Researcher: How does this nanobody sit on its target, a PepSY domain-containing protein from Alphaproteobacteria?

Target: MKTPLIIATLIATFAPAAAFATDDCPSVPRDQWLSVAAITAKAEKLGYKVRKVEVDDGCLEAYATDKAGKRVEIYFHPGTGNVVKVKADD

Starting nanobody: QVQLQESGGGLVQPGGSLRLSCAASGSIGVALIAGWYRQTPGNQRELVATISLPGDTKYADSLKGRFTISRENAENTVYLQMNSLKPEDTAIYYCKYEIEGIYGPAKSYWGQGTQVTVSS

Backbone model:
Amino acid sequence: MKTPLIIATLIATFAPAAAFATDDCPSVPRDQWLSVAAITAKAEKLGYKVRKVEVDDGCLEAYATDKAGKRVEIYFHPGTGNVVKVKADD
Amino acid sequence: QVQLQESGGGLVQPGGSLRLSCAASGSIGVALIAGWYRQTPGNQRELVATISLPGDTKYADSLKGRFTISRENAENTVYLQMNSLKPEDTAIYYCKYEIEGIYGPAKSYWGQGTQVTVSS
């Protein structure tokens, strides 16, 4: 008679954490997202010339040009506005 | 848990070169400003160089022309190329990352330091 009451595993938010190995952007409810205008303003404050901002699989993605004139894609956390990654737009 | 790992320090002769690296592990996001600082015993930690996410650099005046800061954003890694090293460059070198969202204060992260020794 094995006690199934090892239900202390209820604290196992564990499986979602494993899904967090998904690399780039969190699952944030859309009503908690920052606006495109806010992300554009932050990217411009950082010194980028922004062409557009789009929603891309859980991130706000800015297509921009850096100060050296190189095209980049900047991925922003939609809830906080932290930069998640920057990659070349080539 | 966020960790910064410096590497590339060591012992070098005057006039030599070293390249320091700083890589972030864990999920801290990409640094908006990253930099190198150094400290000798009995003194305050002093700025060596900073680099912003778009690539703007700033150097301490006394080091102009000998050190070059660069960064690799895809790897969230920052480098310091040190040329023409002098005994007075002997110090512990620390990297620093600054992360900031749209609201709230910036957060700073420091590495544990790497020793650079330039023997006369």

Modeller: All structures and outcomes here come from computation, not experiment, and numbering runs sequentially along each chain. In CDR1, Val30 and Leu32 rest on the target's Val83. In CDR2, Leu53 and Pro54 meet the target's Tyr48, while Asp56 forms a salt bridge with its Lys67. In CDR3, Ile102 lies against the target's Leu34, Ala38, Lys42 and Gly81. The best design so far serves as the template for each variant.

Researcher: With Y103L+G104I, would the binder hold the target more firmly?

Modeller: Yes, far more firmly in the prediction, so this becomes the template. In CDR3, Leu103 keeps tyrosine's contact with the target's Leu34, and Ile104 reaches its Thr80, where glycine made no lasting contact. The binder's Gly101 also gains a backbone hydrogen bond to the target's Lys42. Added nonpolar contact may help, though neither edit is isolated.

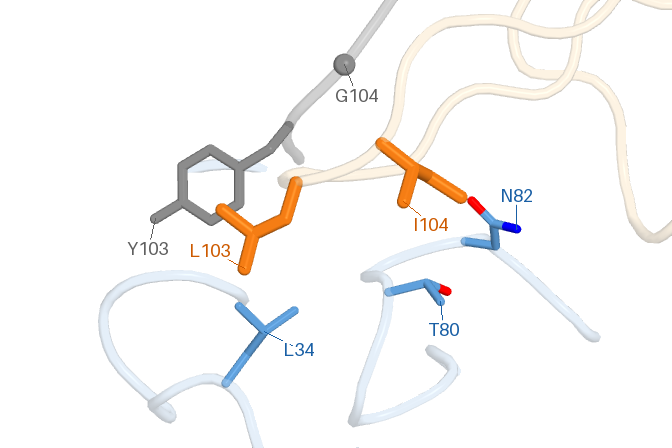
Y103L+G104I beside the target's Leu34, Thr80 and Asn82, with old side chains gray, new ones orange and target residues blue. Dashes in these pictures mark polar contacts in a single prediction; the text counts only contacts that most of the models share.

Researcher: What's your best estimate for P54G+D56S+I102A?

Modeller: Binding weakens greatly by this estimate, and no reliable pose emerges. The edits remove proline's contact with the target's Tyr48, the charge that pairs with its Lys67, and most of the well-packed Ile102 side chain. Together, that may be too much to lose.

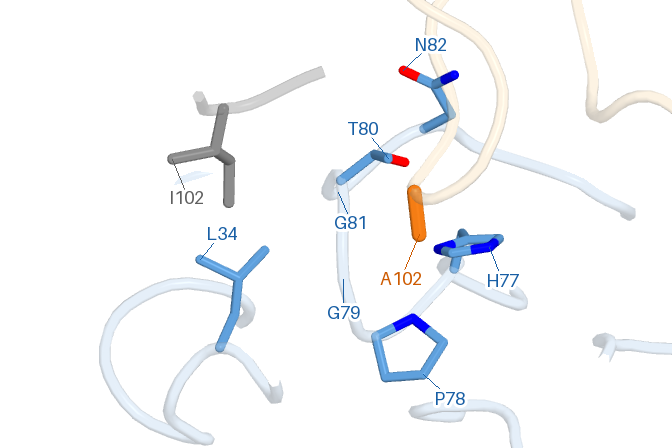
I102A laid onto the template's pose, near the target's Leu34, Thr80 and Gly81.

Researcher: What's the binding outcome of S52T+P54V+I99V?

Modeller: A predicted improvement, giving a new template. Where proline touched only the target's Tyr48, Val54 also meets Gly47, Asp66 and Lys67, and the binder's Leu53 gains a backbone hydrogen bond to Tyr48. Positions 52 and 99 contribute little direct contact before or after, so a better-seated CDR2 is a plausible explanation.

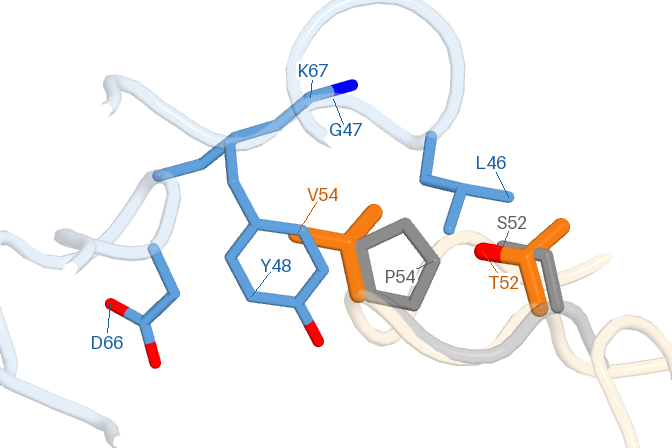
P54V and S52T near the target's Leu46, Gly47, Tyr48, Asp66 and Lys67.

Researcher: Where does G101A+I102A land relative to the template?

Modeller: Far below it in the prediction. The pose shifts, and Ala102 touches the target's His77 instead of the broad patch isoleucine covered. The binder's Glu100 gains a salt bridge with the target's Lys42, but CDR1 loses its backbone hydrogen bond to Val83 and its contact with Leu46. The losses appear to outweigh the gains.

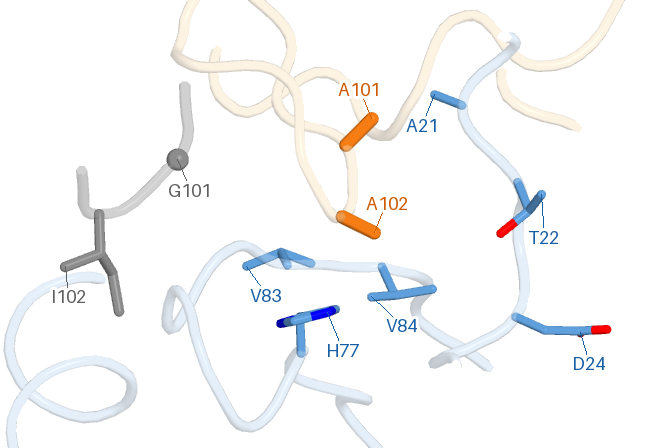
I102A and G101A near the target's Asp24, His77 and Val83, with the old binder laid onto the new pose.

Researcher: What's the verdict on G29I+L32F?

Modeller: Unfavourable, with much weaker predicted binding. In CDR1, Ile29 only grazes the target. Leu32 touched both Leu46 and Val83 on the target, whereas phenylalanine keeps only Leu46, so a flat ring may fit that spot poorly. The binder's Gly101 also loses its bond to the target's Lys42.

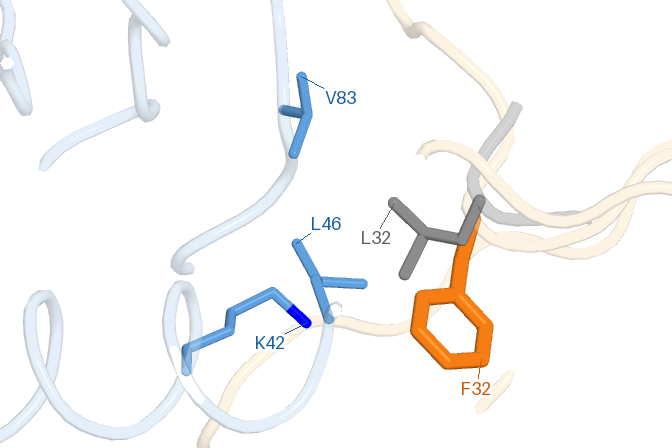
L32F beside the target's Lys42, Leu46 and Val83.

Researcher: Is V54Q+E100Q+G101S expected to increase affinity?

Modeller: No, a large decrease is expected, with no dependable pose. A longer, polar side chain replaces the well-seated Val54. The other edits alter residues whose backbones bond to the target's Lys42, removing a negative charge near that lysine. Any of these could contribute.

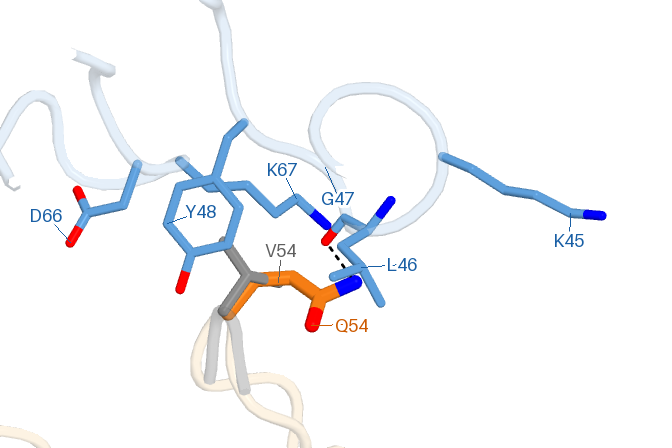
V54Q near the target's Gly47, Tyr48, Asp66 and Lys67.

Researcher: Would D56P+I104Y give a firmer hold?

Modeller: No, a far looser one is predicted, and the binder's placement is uncertain. Proline cannot make aspartate's salt bridge with the target's Lys67 and restricts the backbone, while tyrosine may be too bulky where Ile104 meets the target's Thr80.

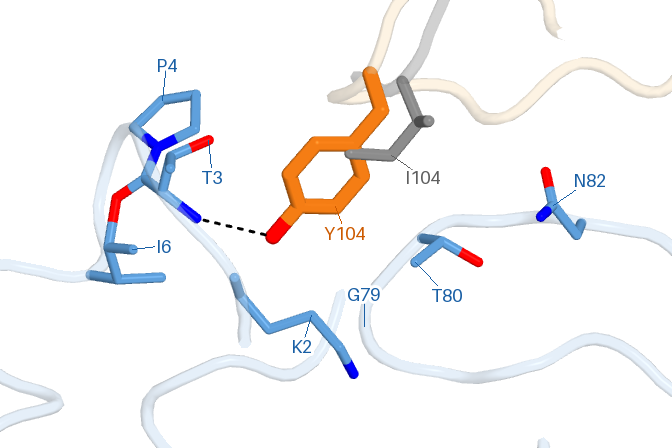
I104Y near the target's Gly79, Thr80 and Asn82.

Researcher: Does G29V+L103Y+I104G strengthen, weaken or preserve binding?

Modeller: It weakens binding, by this estimate. Val29 picks up the target's Asn82 and Tyr103 still touches its Leu34, but the contacts from Ile104 to Thr80 and from Gly101 to Lys42 vanish. Since the CDR3 edits restore the starting residues, this supports the value of Leu103 and Ile104 as a pair, though G29V may contribute.

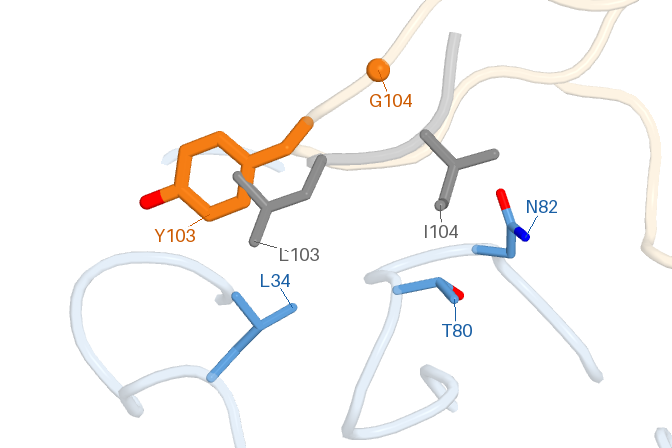
L103Y and I104G beside the target's Leu34, Thr80 and Asn82.

Researcher: What's the outcome of L32F+L53V+G101N?

Modeller: A large predicted reduction, without a trustworthy pose. Both leucines touched the target's Val83, and Leu53 also reached its Tyr48 and Val86. Reshaping them may spoil that hydrophobic fit, while asparagine may crowd the spot where Gly101 bonds to the target's Lys42 and Asn82.

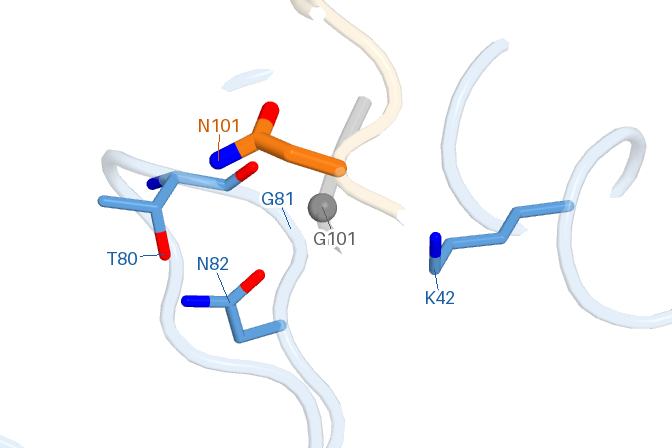
G101N near the target's Lys42, Gly81 and Asn82.

Researcher: Where does V54P+I102A+A106V land?

Modeller: Below the template, as modelled. Pro54 keeps most of valine's contacts and adds a backbone bond to the target's Lys67. However, Ala102 loses all of isoleucine's steady contacts, and CDR1 loosens from the target's Val83, which probably matters more. Position 106 stays off the interface.

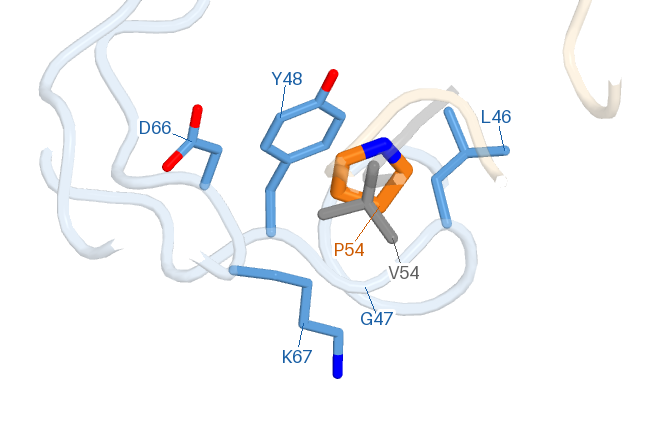
V54P beside the target's Gly47, Tyr48, Asp66 and Lys67.

Researcher: And the verdict on V30W+G101W?

Modeller: Strongly unfavourable in the prediction, with no convincing pose. Val30 hydrogen-bonds backbone to backbone with the target's Val83, and Gly101 bonds to its Lys42 and Asn82. Such close approaches probably leave little room for tryptophan.

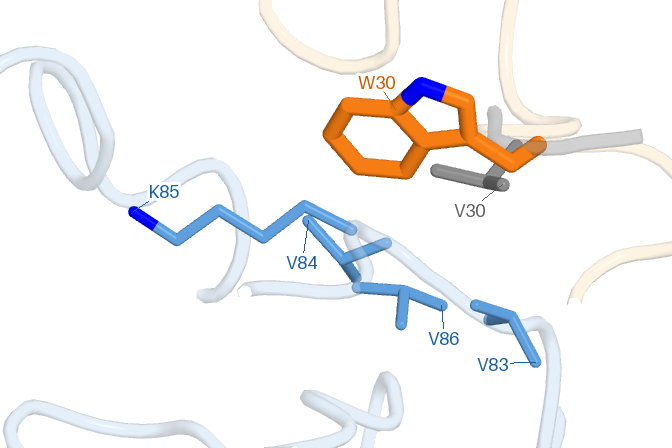
V30W near the target's Val83, Val84, Lys85 and Val86.

Researcher: Is D56M+L103H expected to raise affinity?

Modeller: No, a steep drop is expected, and the pose is unresolved. Methionine gives up the salt bridge with the target's Lys67, and histidine puts a polar ring where leucine met its hydrophobic Leu34. Either could be costly.

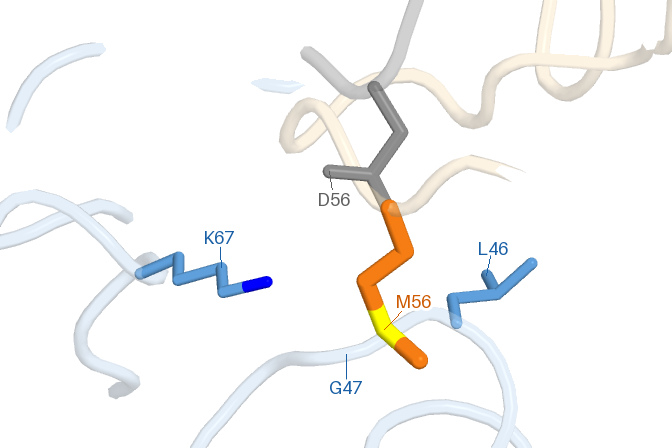
D56M near the target's Leu46, Gly47 and Lys67.

Researcher: Would V54G+G101A+I102A+K107Q hold the target more firmly?

Modeller: Yes, more firmly as predicted, and it becomes the template. The pose shifts. Gly54 trades valine's packing for backbone hydrogen bonds with the target's Leu46 and Lys67, and Thr52 now bonds to the Leu46 backbone. Ala102 leaves isoleucine's patch for the target's His77 and bonds to Thr80 and Asn82, while Glu100 forms a salt bridge with Lys42.

The same alanine pair fared badly alone, so V54G, K107Q or both make the difference. Position 107 has no steady contact, so I infer that glycine lets CDR2 settle closer in this pose.

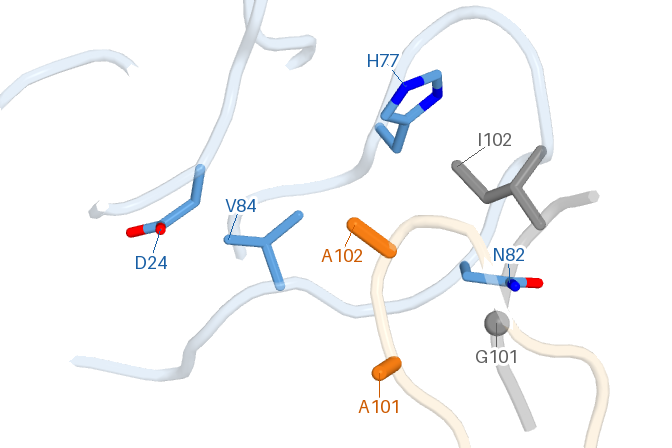
I102A and G101A near the target's Asp24, His77 and Asn82, with the old binder laid onto the new pose.

Researcher: What's your estimate for V30K+L32I+L53I+L103I?

Modeller: Much weaker binding, by this estimate, with no reliable placement. Lysine brings a charge to the target's hydrophobic Val83. The leucines touched the target's Leu46, Tyr48 and His77, among others, and isoleucine branches nearer the backbone, so it may fit differently. These effects cannot be separated.

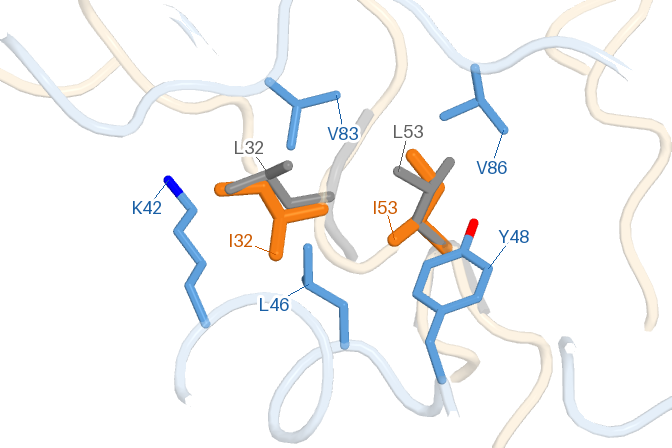
L32I and L53I laid onto the template's pose, near the target's Leu46, Tyr48, Val83 and Val86.

Researcher: What's the outcome of V30G+L32M+L103W?

Modeller: A large predicted reduction, and the pose is again uncertain. Glycine removes the side chain resting on the target's Val83, flexible methionine replaces Leu32 beside it, and tryptophan may crowd the target's His77, which Leu103 now touches.

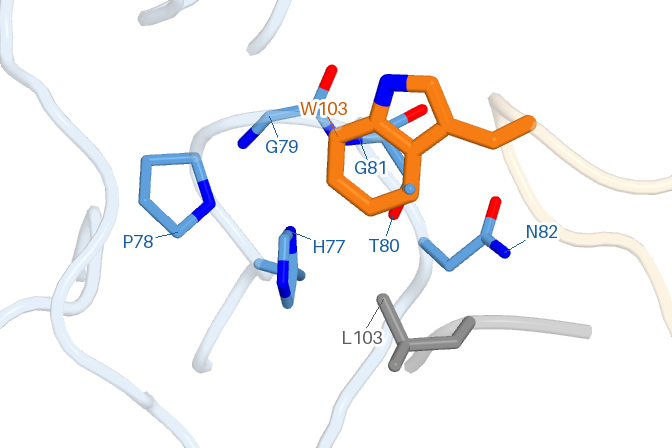
L103W laid onto the template's pose, near the target's His77, Thr80 and Asn82.

Researcher: Where does T52S+G54P+L103Y+A106V land?

Modeller: Far below the template in the prediction. Ser52 loses threonine's hydrogen bond to the target's Leu46, and Pro54, lacking a backbone NH, loses glycine's bond to that residue. Yet Pro54 packs more widely, and Tyr103 adds a hydrogen bond to the target's His77, while Val106 stays clear. The lost bonds may matter, but the contacts don't fully explain so large a drop.

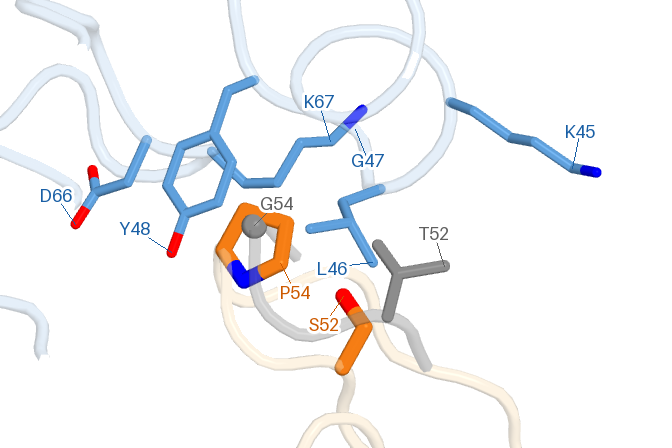
G54P and T52S near the target's Leu46, Gly47, Tyr48 and Lys67.

Researcher: Which design comes out best overall?

Modeller: The one carrying S52T+P54G+I99V+G101A+I102A+Y103L+G104I+K107Q. Its modelled interface is confident, and its predicted binding is far better than the start's.

Final nanobody: QVQLQESGGGLVQPGGSLRLSCAASGSIGVALIAGWYRQTPGNQRELVATITLGGDTKYADSLKGRFTISRENAENTVYLQMNSLKPEDTAIYYCKYEVEAALIPAQSYWGQGTQVTVSS

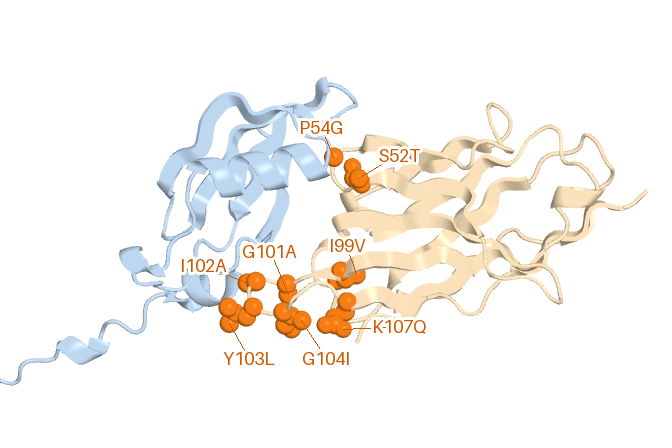
The whole final complex, target pale blue and binder pale orange, with side chains that differ from the start as orange spheres.

Researcher: What does this target want from a binder?

Modeller: The predictions favour aliphatic side chains, Val30, Leu32 and Leu53, over the target's Leu46, Tyr48, Val83 and Val86. In CDR2, they favour Thr52 and Gly54 bonding to the target's backbone around Leu46 and Lys67, with Asp56 kept nearby. In CDR3, they favour acidic Glu100 against the target's Lys42, Leu103 against its His77, and backbone bonds from Ala101, Ala102 and Ile104 to its Asn82.

Those alanines depend on context: shrinking Ile102 pays off only in the variant that also carries V54G, G101A and K107Q. The predictions argue against variants that put bulky rings at binder positions 30, 32, 101, 103 or 104, or replace Asp56, though all such evidence comes from combined edits.